The target is a bacterial DUF86 domain-containing protein.

Target sequence: MSTQDKDISIYFKHIKDSCNRIGRFIRGVSYSKLLGDELIQNAVIRQLEVIGEATRQIPQEVRAKYKQVNWDDIVGMRDKLVHDYIGVDLEVVWKASTTDVPILRKLILKILKEDFI

Starting antibody Fv, numbered sequentially along each chain: VH: EVQLQESGPSLVKPSQTLSLTCSVTGDDVEWDFWSWIRKFPGNKLEYMGYIDEDGGTKYHPSLKSRISITRDTSKNQYYLQLNSVTTEDTATYYCASEADAVWGAGTTVTVSS VL: DIVLTQSPATLSVTPGDSVSLSCRASQSKKSKHHWYQQKSHESPRLLIKYTSNLMSGIPSRFSGSGSGTDFTLSINSVETEDFGMYFCQQYHNGIITFGGGTKLEIK

The two are predicted to dock like this:
């Protein structure tokens, strides 16, 4: 194995890409449409899980440099989306996709522009 | 897959304004930041500037008085405008996504009487 | 402003030779240093980012090193497909600067 540093910017780019996909999936979508459309639900939930996994791949010492990002909430996204036997909490999915993801996207773009170009 | 395509005139007269379009497919102009770069005869590259996801811009200081980068999110395009051109602005112009490391094919613009 | 000076301007070699291309920054700043290749009639291609990280799909005969103001791109055993222009780049606080380029050509 090479002793070269790994390019961790790829995980920030993965988060960016998933945020963008969520934005596209819910473009023009109302809450009532989300509740009634399992295809959109599953597409958004999948991308929220991808965001959590990509975040987990970023070393803790790197994450510590960007305190403006709520890393623990992102890593724990899967647990927040799923209740016991009831299944997915679609109100949490809606809030994450319409509020939290746009905020995260802007923070990730700032990180990429400042430190990983 | 992200693709970028430059379009615009190949010939512009001195003192006029150079206007170029970059058409983006595979990503959304409003959700990323996008650059213009040019290559002079003699193979020198110059970074001209970018437009970010909020419509904010940053320009190379040497061009700041003449350059404008704008976008139209409904057309998924962003634009270069360079005022008061001279023959020294003759170059191949590229649009680029630095986040994705993707460049357009480039368009050659000659500034000549 | 940082000025990047590449040397030599032209490097004439025979396939199989090993070569080093130099990039010197006018100031030592905390910046990101990258290398691009541009072949005739093609757009520039990112070879190496962050001084030494080889991009996916780039042959292992390419390597990068350096620190401070001095950076080097090395090509072990040049192949005919490697001829073209090579540019170094630095990124600092949203400002991108390119070197003047080195032309690698067949002797």
């Amino acid at each position: 194995m090479s002793t070269q540093d790994k390019d961790i910017s790829i995980y920030f780019k993965h988060i960016k890409d998933s945020c963008n996909r969520i934005g596209r999936f819910i473009r023009g979508v109302s809450y009532s449409k989300l509740l009634g459309d399992e295809l959109i639900q599953n597409a958004v939930i999948r991308q929220l899980e991808v965001i959590g996994e990509a975040t987990r791949q970023i070393p803790q010492e790197v994450r510590a440099k960007y305190k403006q990002v709520n890393w623990d909430d992102i890593v724990g996204m899967r647990d927040k989306l799923v209740h016991d036997y009831i299944g997915v909490d679609l109100e949490v999915v809606w809030k994450a996709s319409t509020t939290d993801v746009p905020i995260l996207r802007k923070l990730i773009l700032k990180i990429l522009k400042e430190d990983f170009i | 897959e992200v693709q970028l395509q430059e379009s615009g005139p190949s010939l512009v007269k001195p003192s006029q304004t150079l206007s170029l379009t970059c058409s983006v497919t595979g990503d959304d102009v409003e959700w990323d930041f996008w650059s213009w770069i040019r290559k002079f005869p003699g193979n020198k590259l110059e970074y001209m500037g970018y437009i970010d996801e909020d419509g904010g811009t940053k320009y190379h200081p040497s061009l700041k008085s003449r350059i404008s980068i704008t976008r139209d999110t409904s057309k998924n395009q962003y634009y270069l405008q360079l005022n008061s051109v001279t023959t020294e602005d003759t170059a191949t112009y590229y649009c680029a996504s630095e986040a994705d490391a993707v460049w357009g094919a480039g368009t050659t613009v000659t500034v000549s009487s | 402003d940082i000025v990047l000076t590449q040397s030599p301007a032209t490097l004439s070699v025979t396939p199989g030779d090993s070569v080093s291309l130099s990039c010197r920054a006018s100031q030592s700043k905390k910046s990101k240093h990258h290398w691009y290749q541009q072949k005739s009639h093609e757009s520039p291609r990112l070879l190496i980012k962050y001084t030494s990280n080889l991009m996916s799909g780039i042959p292992s005969r390419f390597s990068g090193s350096g620190s401070g103001t001095d950076f080097t791109l090395s090509i072990n055993s040049v192949e005919t497909e490697d001829f073209g222009m090579y540019f170094c780049q630095q990124y600092h606080n949203g400002i991108i600067t390119f070197g003047g380029g080195t032309k690698l050509e067949i002797k």

All structures and binding outcomes here come from computed predictions, not measurements.

The first mutant changes light lysine 32 to tyrosine, and the binder ends up with far worse predicted binding than the starting design. Light Lys32 rests against target Asp115, whereas the mutant cannot be placed reliably on the target. A flexible, positive side chain may suit this acidic neighbour better than a ring.

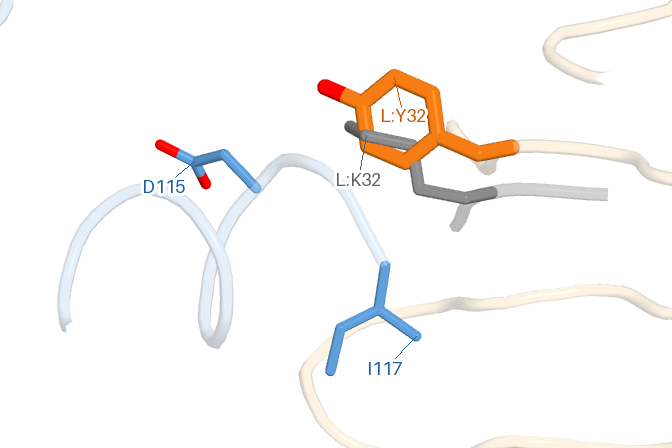
Light lysine 32 to tyrosine beside target Asp115 and Ile117, with the old side chain gray, the new one orange and target residues blue. Each close-up shows one of several predicted models, with close polar atoms joined by dashes; some don't hold up in repeat predictions, and the text doesn't count them.

Carrying heavy aspartate 32 to asparagine, the binder forms a far stronger predicted interaction. The aspartate makes a salt bridge with target Lys16, while the asparagine only grazes target Lys16 and Leu109, and heavy Asp28 loses its bridge to target Arg24. These contacts do not explain the gain, though a neutral amide may cost less to shield from water. This mutant becomes the best design so far.

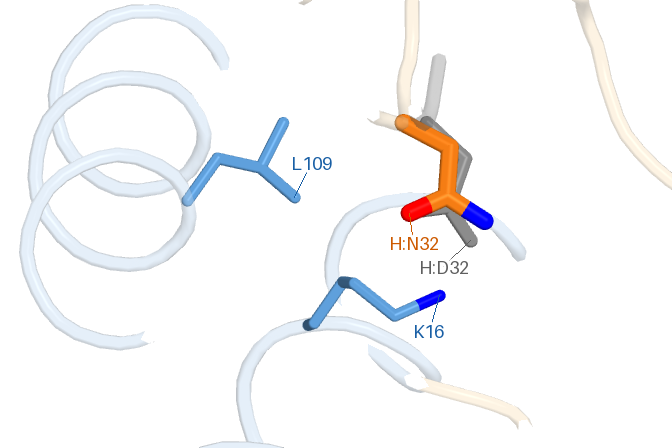
Heavy aspartate 32 to asparagine, with target Lys16 and Leu109.

For light serine 31 to asparagine, the computed verdict is a roughly equivalent binder. Neither residue keeps a contact with the target, which probably explains the indifference. The serine stays.

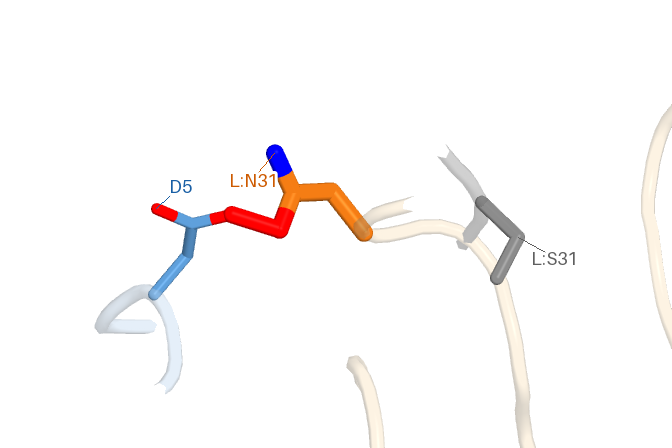
Light serine 31 to asparagine near target Asp5, with the old binder laid onto the new pose.

Under heavy tryptophan 31 to phenylalanine, the interface is expected to become far weaker. The smaller ring still lies against target Asn20, Gly23 and Arg105, but gives up packing with Arg24 and a backbone hydrogen bond to Asn20. New salt bridges from heavy Asp28 and Glu30 do not compensate, suggesting that this design needs the larger ring to cover target Arg24.

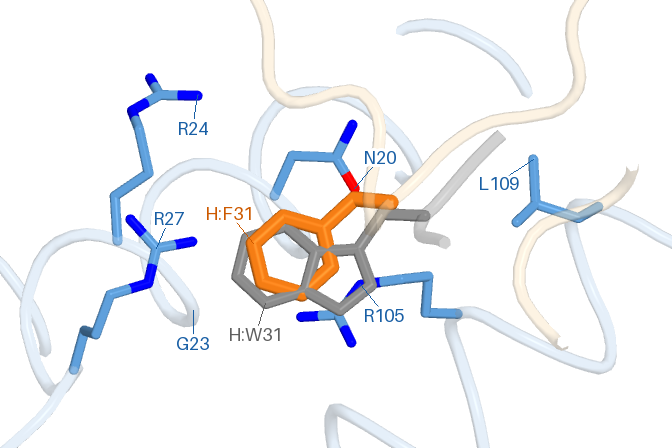
Heavy tryptophan 31 to phenylalanine, with target Asn20, Gly23, Arg24 and Arg105.

The next mutant combines heavy aspartate 27 to threonine, heavy alanine 99 to threonine and light tyrosine 91 to histidine, and its predicted binding ends up worse. Heavy Thr99 gains a hydrogen bond to target Lys16, and light His91 gains one to the backbone of target Ile117. Heavy Thr27, however, loses the aspartate's salt bridge to target Lys16 and hydrogen bond to Asn20. That loss may outweigh the gains, but the three effects cannot be separated.

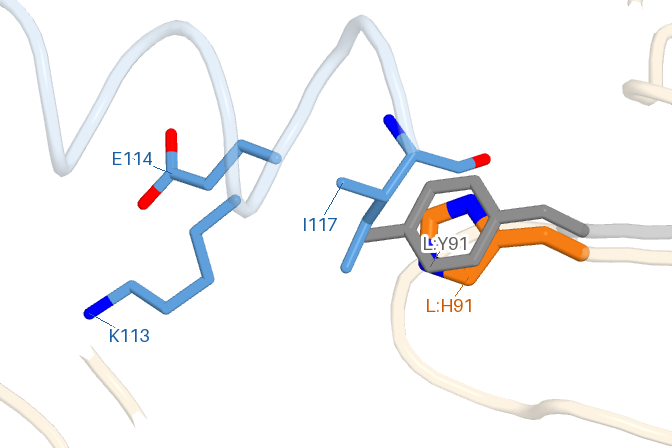
Light tyrosine 91 to histidine, with target Lys113, Glu114 and Ile117.

With heavy tyrosine 50 to histidine, the modelled interaction is far weaker than that of the best design so far. The tyrosine presses against target Lys113, which the histidine scarcely reaches. The larger ring probably supports the hydrocarbon stem of the lysine.

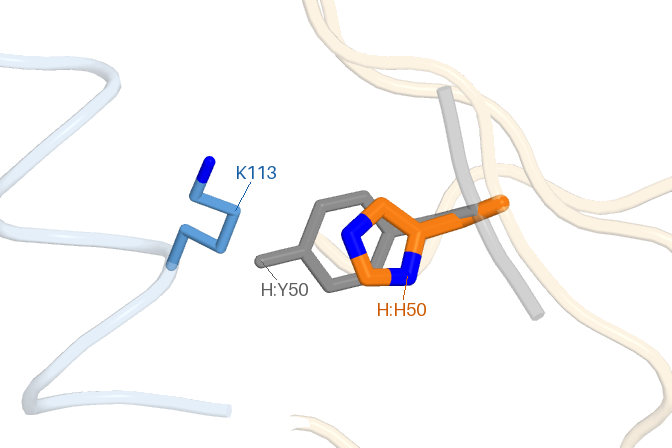
Heavy tyrosine 50 to histidine, with target Lys113.

Heavy tryptophan 31 to aspartate yields a predicted verdict of a severely impaired binder. The aspartate forms salt bridges with target Arg24 and Arg105, but its packing shrinks to Asn20 alone, and heavy Asp27 loses its bonds to target Lys16 and Asn20. Charge pairing appears a poor substitute for an aromatic face against this helical surface.

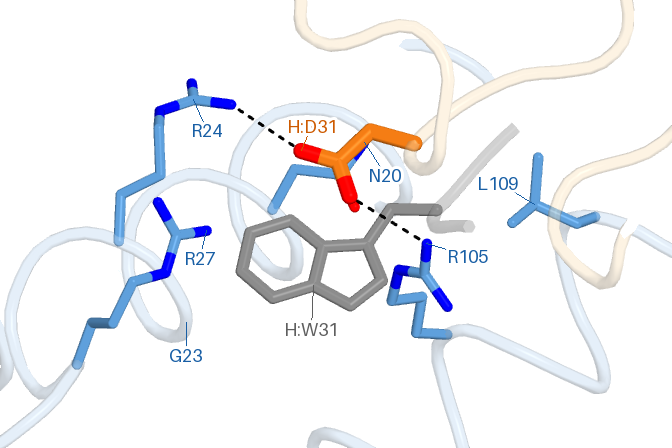
Heavy tryptophan 31 to aspartate, with target Asn20, Gly23, Arg24 and Arg105.

Under heavy aspartate 52 to glutamine, heavy alanine 99 to tryptophan and light tyrosine 50 to phenylalanine, the predicted interface becomes far weaker. No dependable bound structure emerges. The mutations remove a charge paired with target Lys113, add bulk near target Lys13 and Lys16, and replace a tyrosine that hydrogen bonds to the backbone of target Phe116. Any of these could contribute.

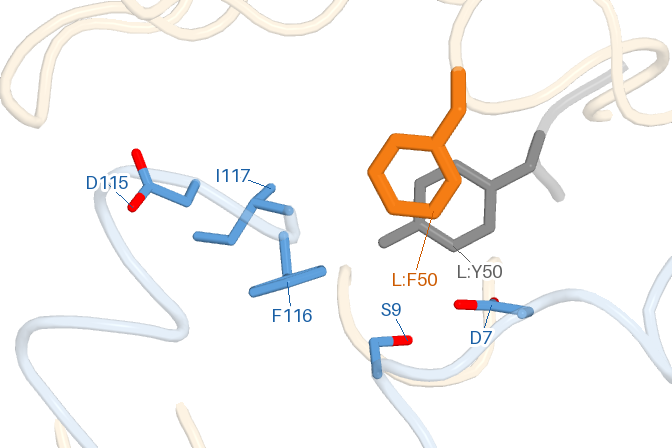
Light tyrosine 50 to phenylalanine, with target Asp7, Ser9 and Phe116.

As for light tyrosine 91 to isoleucine, the binder is predicted to bind about as well as before. The tyrosine sits against target Ile117, which the isoleucine only brushes, so this ring's packing seems dispensable. The mutation is not kept.

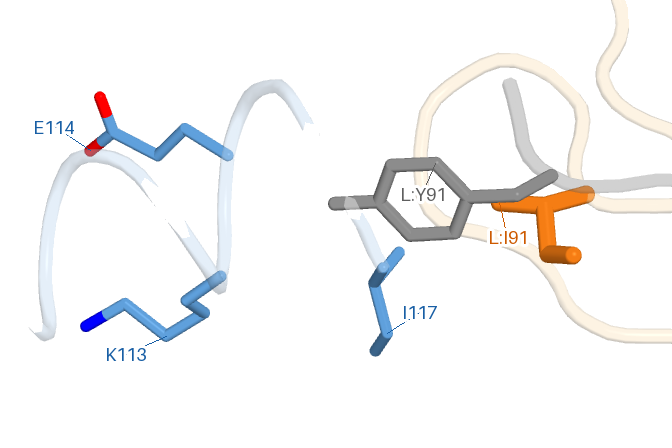
Light tyrosine 91 to isoleucine, with target Lys113, Glu114 and Ile117.

Carrying light tyrosine 50 to lysine, the binder forms a modelled interaction that roughly matches that of the best design so far. Contacts with target Asp7 and Phe116 give way to a salt bridge with target Asp115, while the heavy chain gains contact at target Arg24 and loses packing at Leu112 and Lys113. The exchanges apparently balance, and the tyrosine stays.

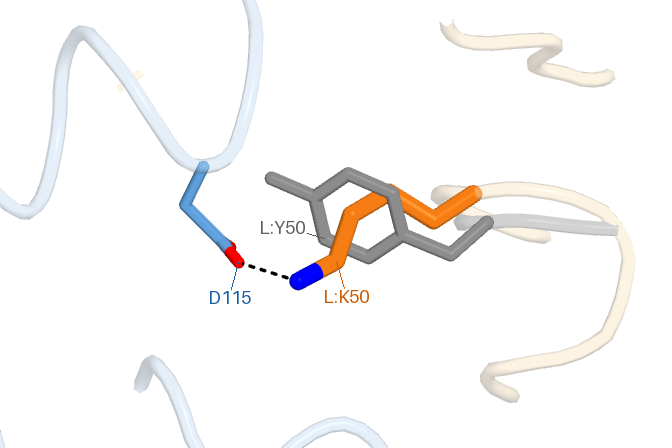
Light tyrosine 50 to lysine beside target Asp115, with the old binder laid onto the new pose.

For heavy aspartate 52 to serine, the prediction is a much poorer binder. Packing and a salt bridge with target Lys113 are reduced to a hydrogen bond, and heavy Asp54 loses its bridge to target Lys106. A neutral hydroxyl seems insufficient to hold this loop against the basic helix.

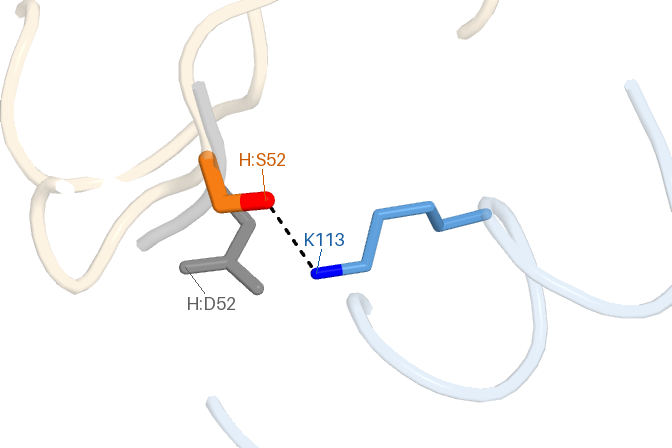
Heavy aspartate 52 to serine, with target Lys113.

Under heavy aspartate 27 to asparagine, the computed interface weakens greatly. The salt bridge to target Lys16 and hydrogen bond to Asn20 disappear, and heavy Asp100 lets go of target Lys13. Because the two side chains are nearly the same size, the charge is probably what matters.

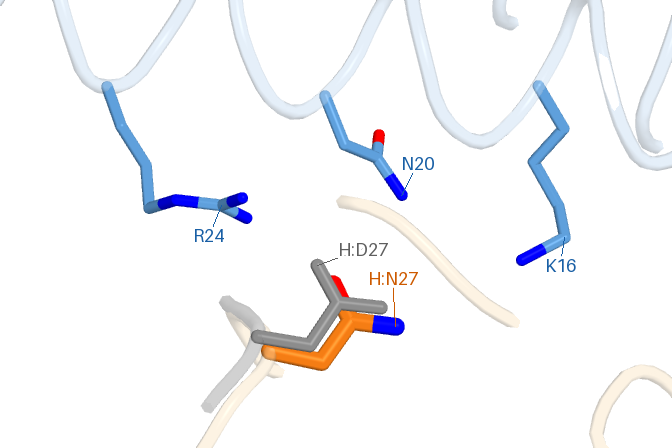
Heavy aspartate 27 to asparagine, with target Lys16, Asn20 and Arg24.

With heavy tyrosine 50 to phenylalanine, heavy aspartate 54 to arginine and light tyrosine 50 to histidine, predicted binding ends up far worse. The original residues meet target Lys113, Lys106 and Phe116, respectively, but the mutant's placement is uncertain. Repulsion between the new arginine and target Lys106 is plausible, although no single mutation can be blamed.

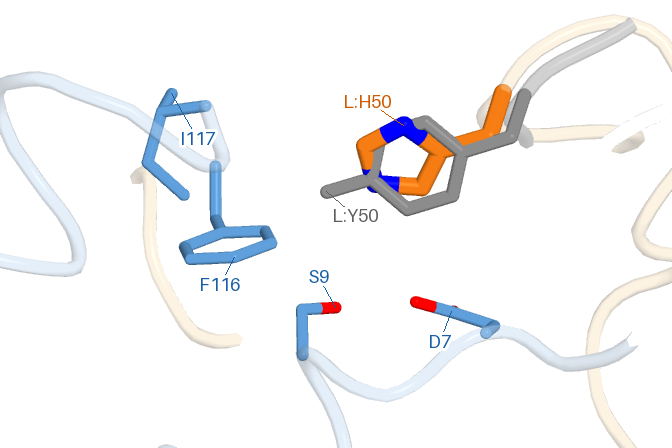
Light tyrosine 50 to histidine near target Asp7 and Phe116, with the mutant laid onto the earlier design's pose.

Carrying heavy glutamate 53 to lysine, the binder is expected to interact far more weakly. The glutamate lies against target Leu109 and pairs with Lys113, while the mutant finds no convincing bound arrangement. Reversing the charge likely turns attraction into repulsion.

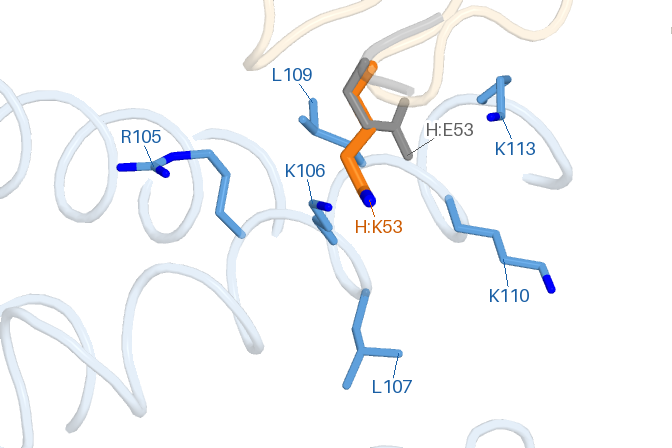
Heavy glutamate 53 to lysine near target Lys106, Leu109 and Lys113, with the mutant laid onto the earlier design's pose.

For heavy alanine 99 to aspartate, the computed verdict is a greatly impaired binder. The alanine lightly touches target Lys13 and Lys16, so an acid might look suitable, yet no reliable complex results. There may be too little room or water here for a carboxylate.

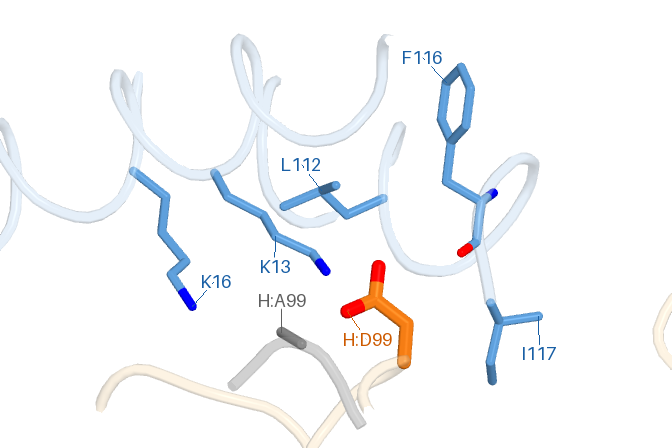
Heavy alanine 99 to aspartate, with target Lys13, Lys16, Leu112, Phe116 and Ile117.

Under heavy glutamate 98 to leucine, the interface is predicted to become stronger. The glutamate touches target Ile117, whereas the leucine has no lasting target contact. Meanwhile, heavy Asp27 shifts its salt bridge from target Lys16 to Arg24 and settles against Asn20. The benefit may come from this rearrangement or from removing a charge beside a nonpolar side chain. This mutant becomes the best design so far.

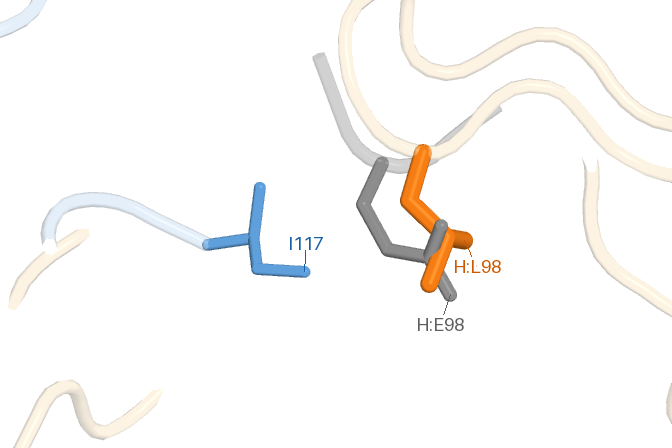
Heavy glutamate 98 to leucine, with target Ile117.

As for heavy aspartate 100 to glycine, modelled binding ends up far worse. The aspartate bridges to target Lys13 and Lys16 despite the nearby target Asp17. Glycine loses both bridges, and heavy Asp27 releases target Asn20 and Arg24. The attraction apparently outweighs the like-charge penalty, and glycine may also loosen the loop.

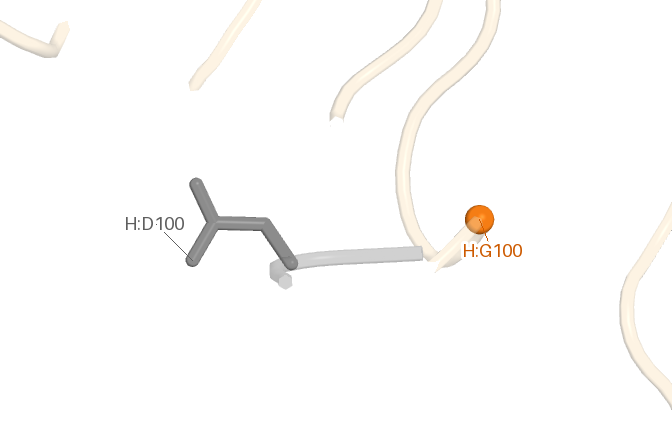
Heavy aspartate 100 to glycine, with the old binder laid onto the new pose and no target residue close enough to draw.

Carrying heavy aspartate 28 to phenylalanine, heavy tryptophan 31 to phenylalanine and light glycine 94 to leucine, the binder forms a stronger predicted interaction, and all three are kept. Heavy Phe28 trades a salt bridge with target Arg27 for packing against Arg24 and Arg27, while heavy Glu30 takes up that bridge. Heavy Phe31 covers target Asn20, Gly23 and Arg105 and makes a backbone hydrogen bond to Asn20. Light residue 94 has no persistent target contact before or after. Heavy Phe31 is unfavorable alone in the earlier background, so heavy Phe28 may supply the missing cover over target Arg24, though no mutant isolates this effect.

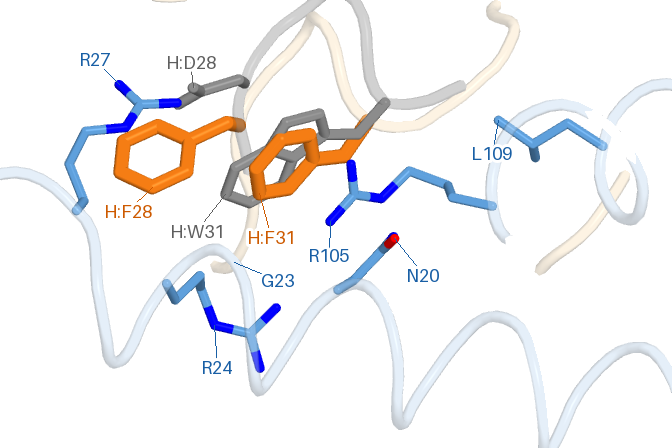
Heavy tryptophan 31 to phenylalanine and heavy aspartate 28 to phenylalanine, with target Asn20, Gly23, Arg24, Arg27 and Arg105.

The best design overall carries heavy Phe28, Phe31, Asn32 and Leu98 with light Leu94. Its interface is confidently modelled, and it is predicted to bind far better than the start.

Final sequences: VH: EVQLQESGPSLVKPSQTLSLTCSVTGDFVEFNFWSWIRKFPGNKLEYMGYIDEDGGTKYHPSLKSRISITRDTSKNQYYLQLNSVTTEDTATYYCASLADAVWGAGTTVTVSS VL: DIVLTQSPATLSVTPGDSVSLSCRASQSKKSKHHWYQQKSHESPRLLIKYTSNLMSGIPSRFSGSGSGTDFTLSINSVETEDFGMYFCQQYHNLIITFGGGTKLEIK

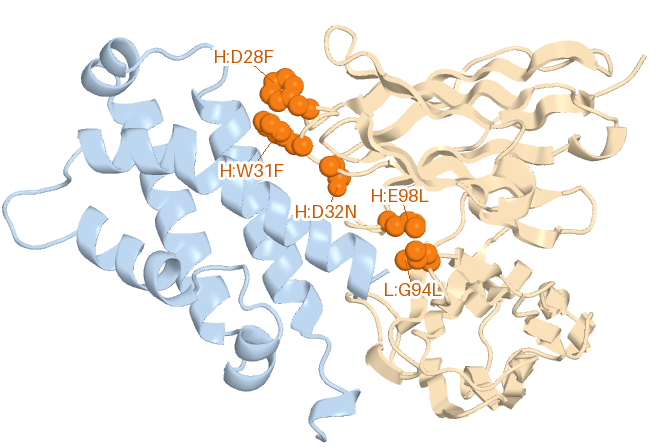
The whole final complex, with the target pale blue, the binder pale orange and side chains that differ from the start as orange spheres.

Against this target, the predictions favor a heavy chain that meets the basic helices with well-placed acids and aromatic rings. The acids are heavy Asp27 by target Asn20 and Arg24, heavy Asp52 and Glu53 at target Lys113, and heavy Asp100 at target Lys13 and Lys16. The rings are heavy Tyr50 against target Lys113 and, over the target surface from Asn20 to Arg27, either heavy Trp31 or heavy Phe28 and Phe31 together. On the light chain, lysine is favored over tyrosine at 32, while positions 31, 50 and 91 each tolerate the single mutation tried.

The predictions disfavor neutralizing or reversing those key acids and shrinking those rings without replacing their packing. They also discourage adding acid wherever a target lysine is near: heavy positions 32, 98 and 99 do better with asparagine, leucine and alanine, respectively, than with a carboxylate.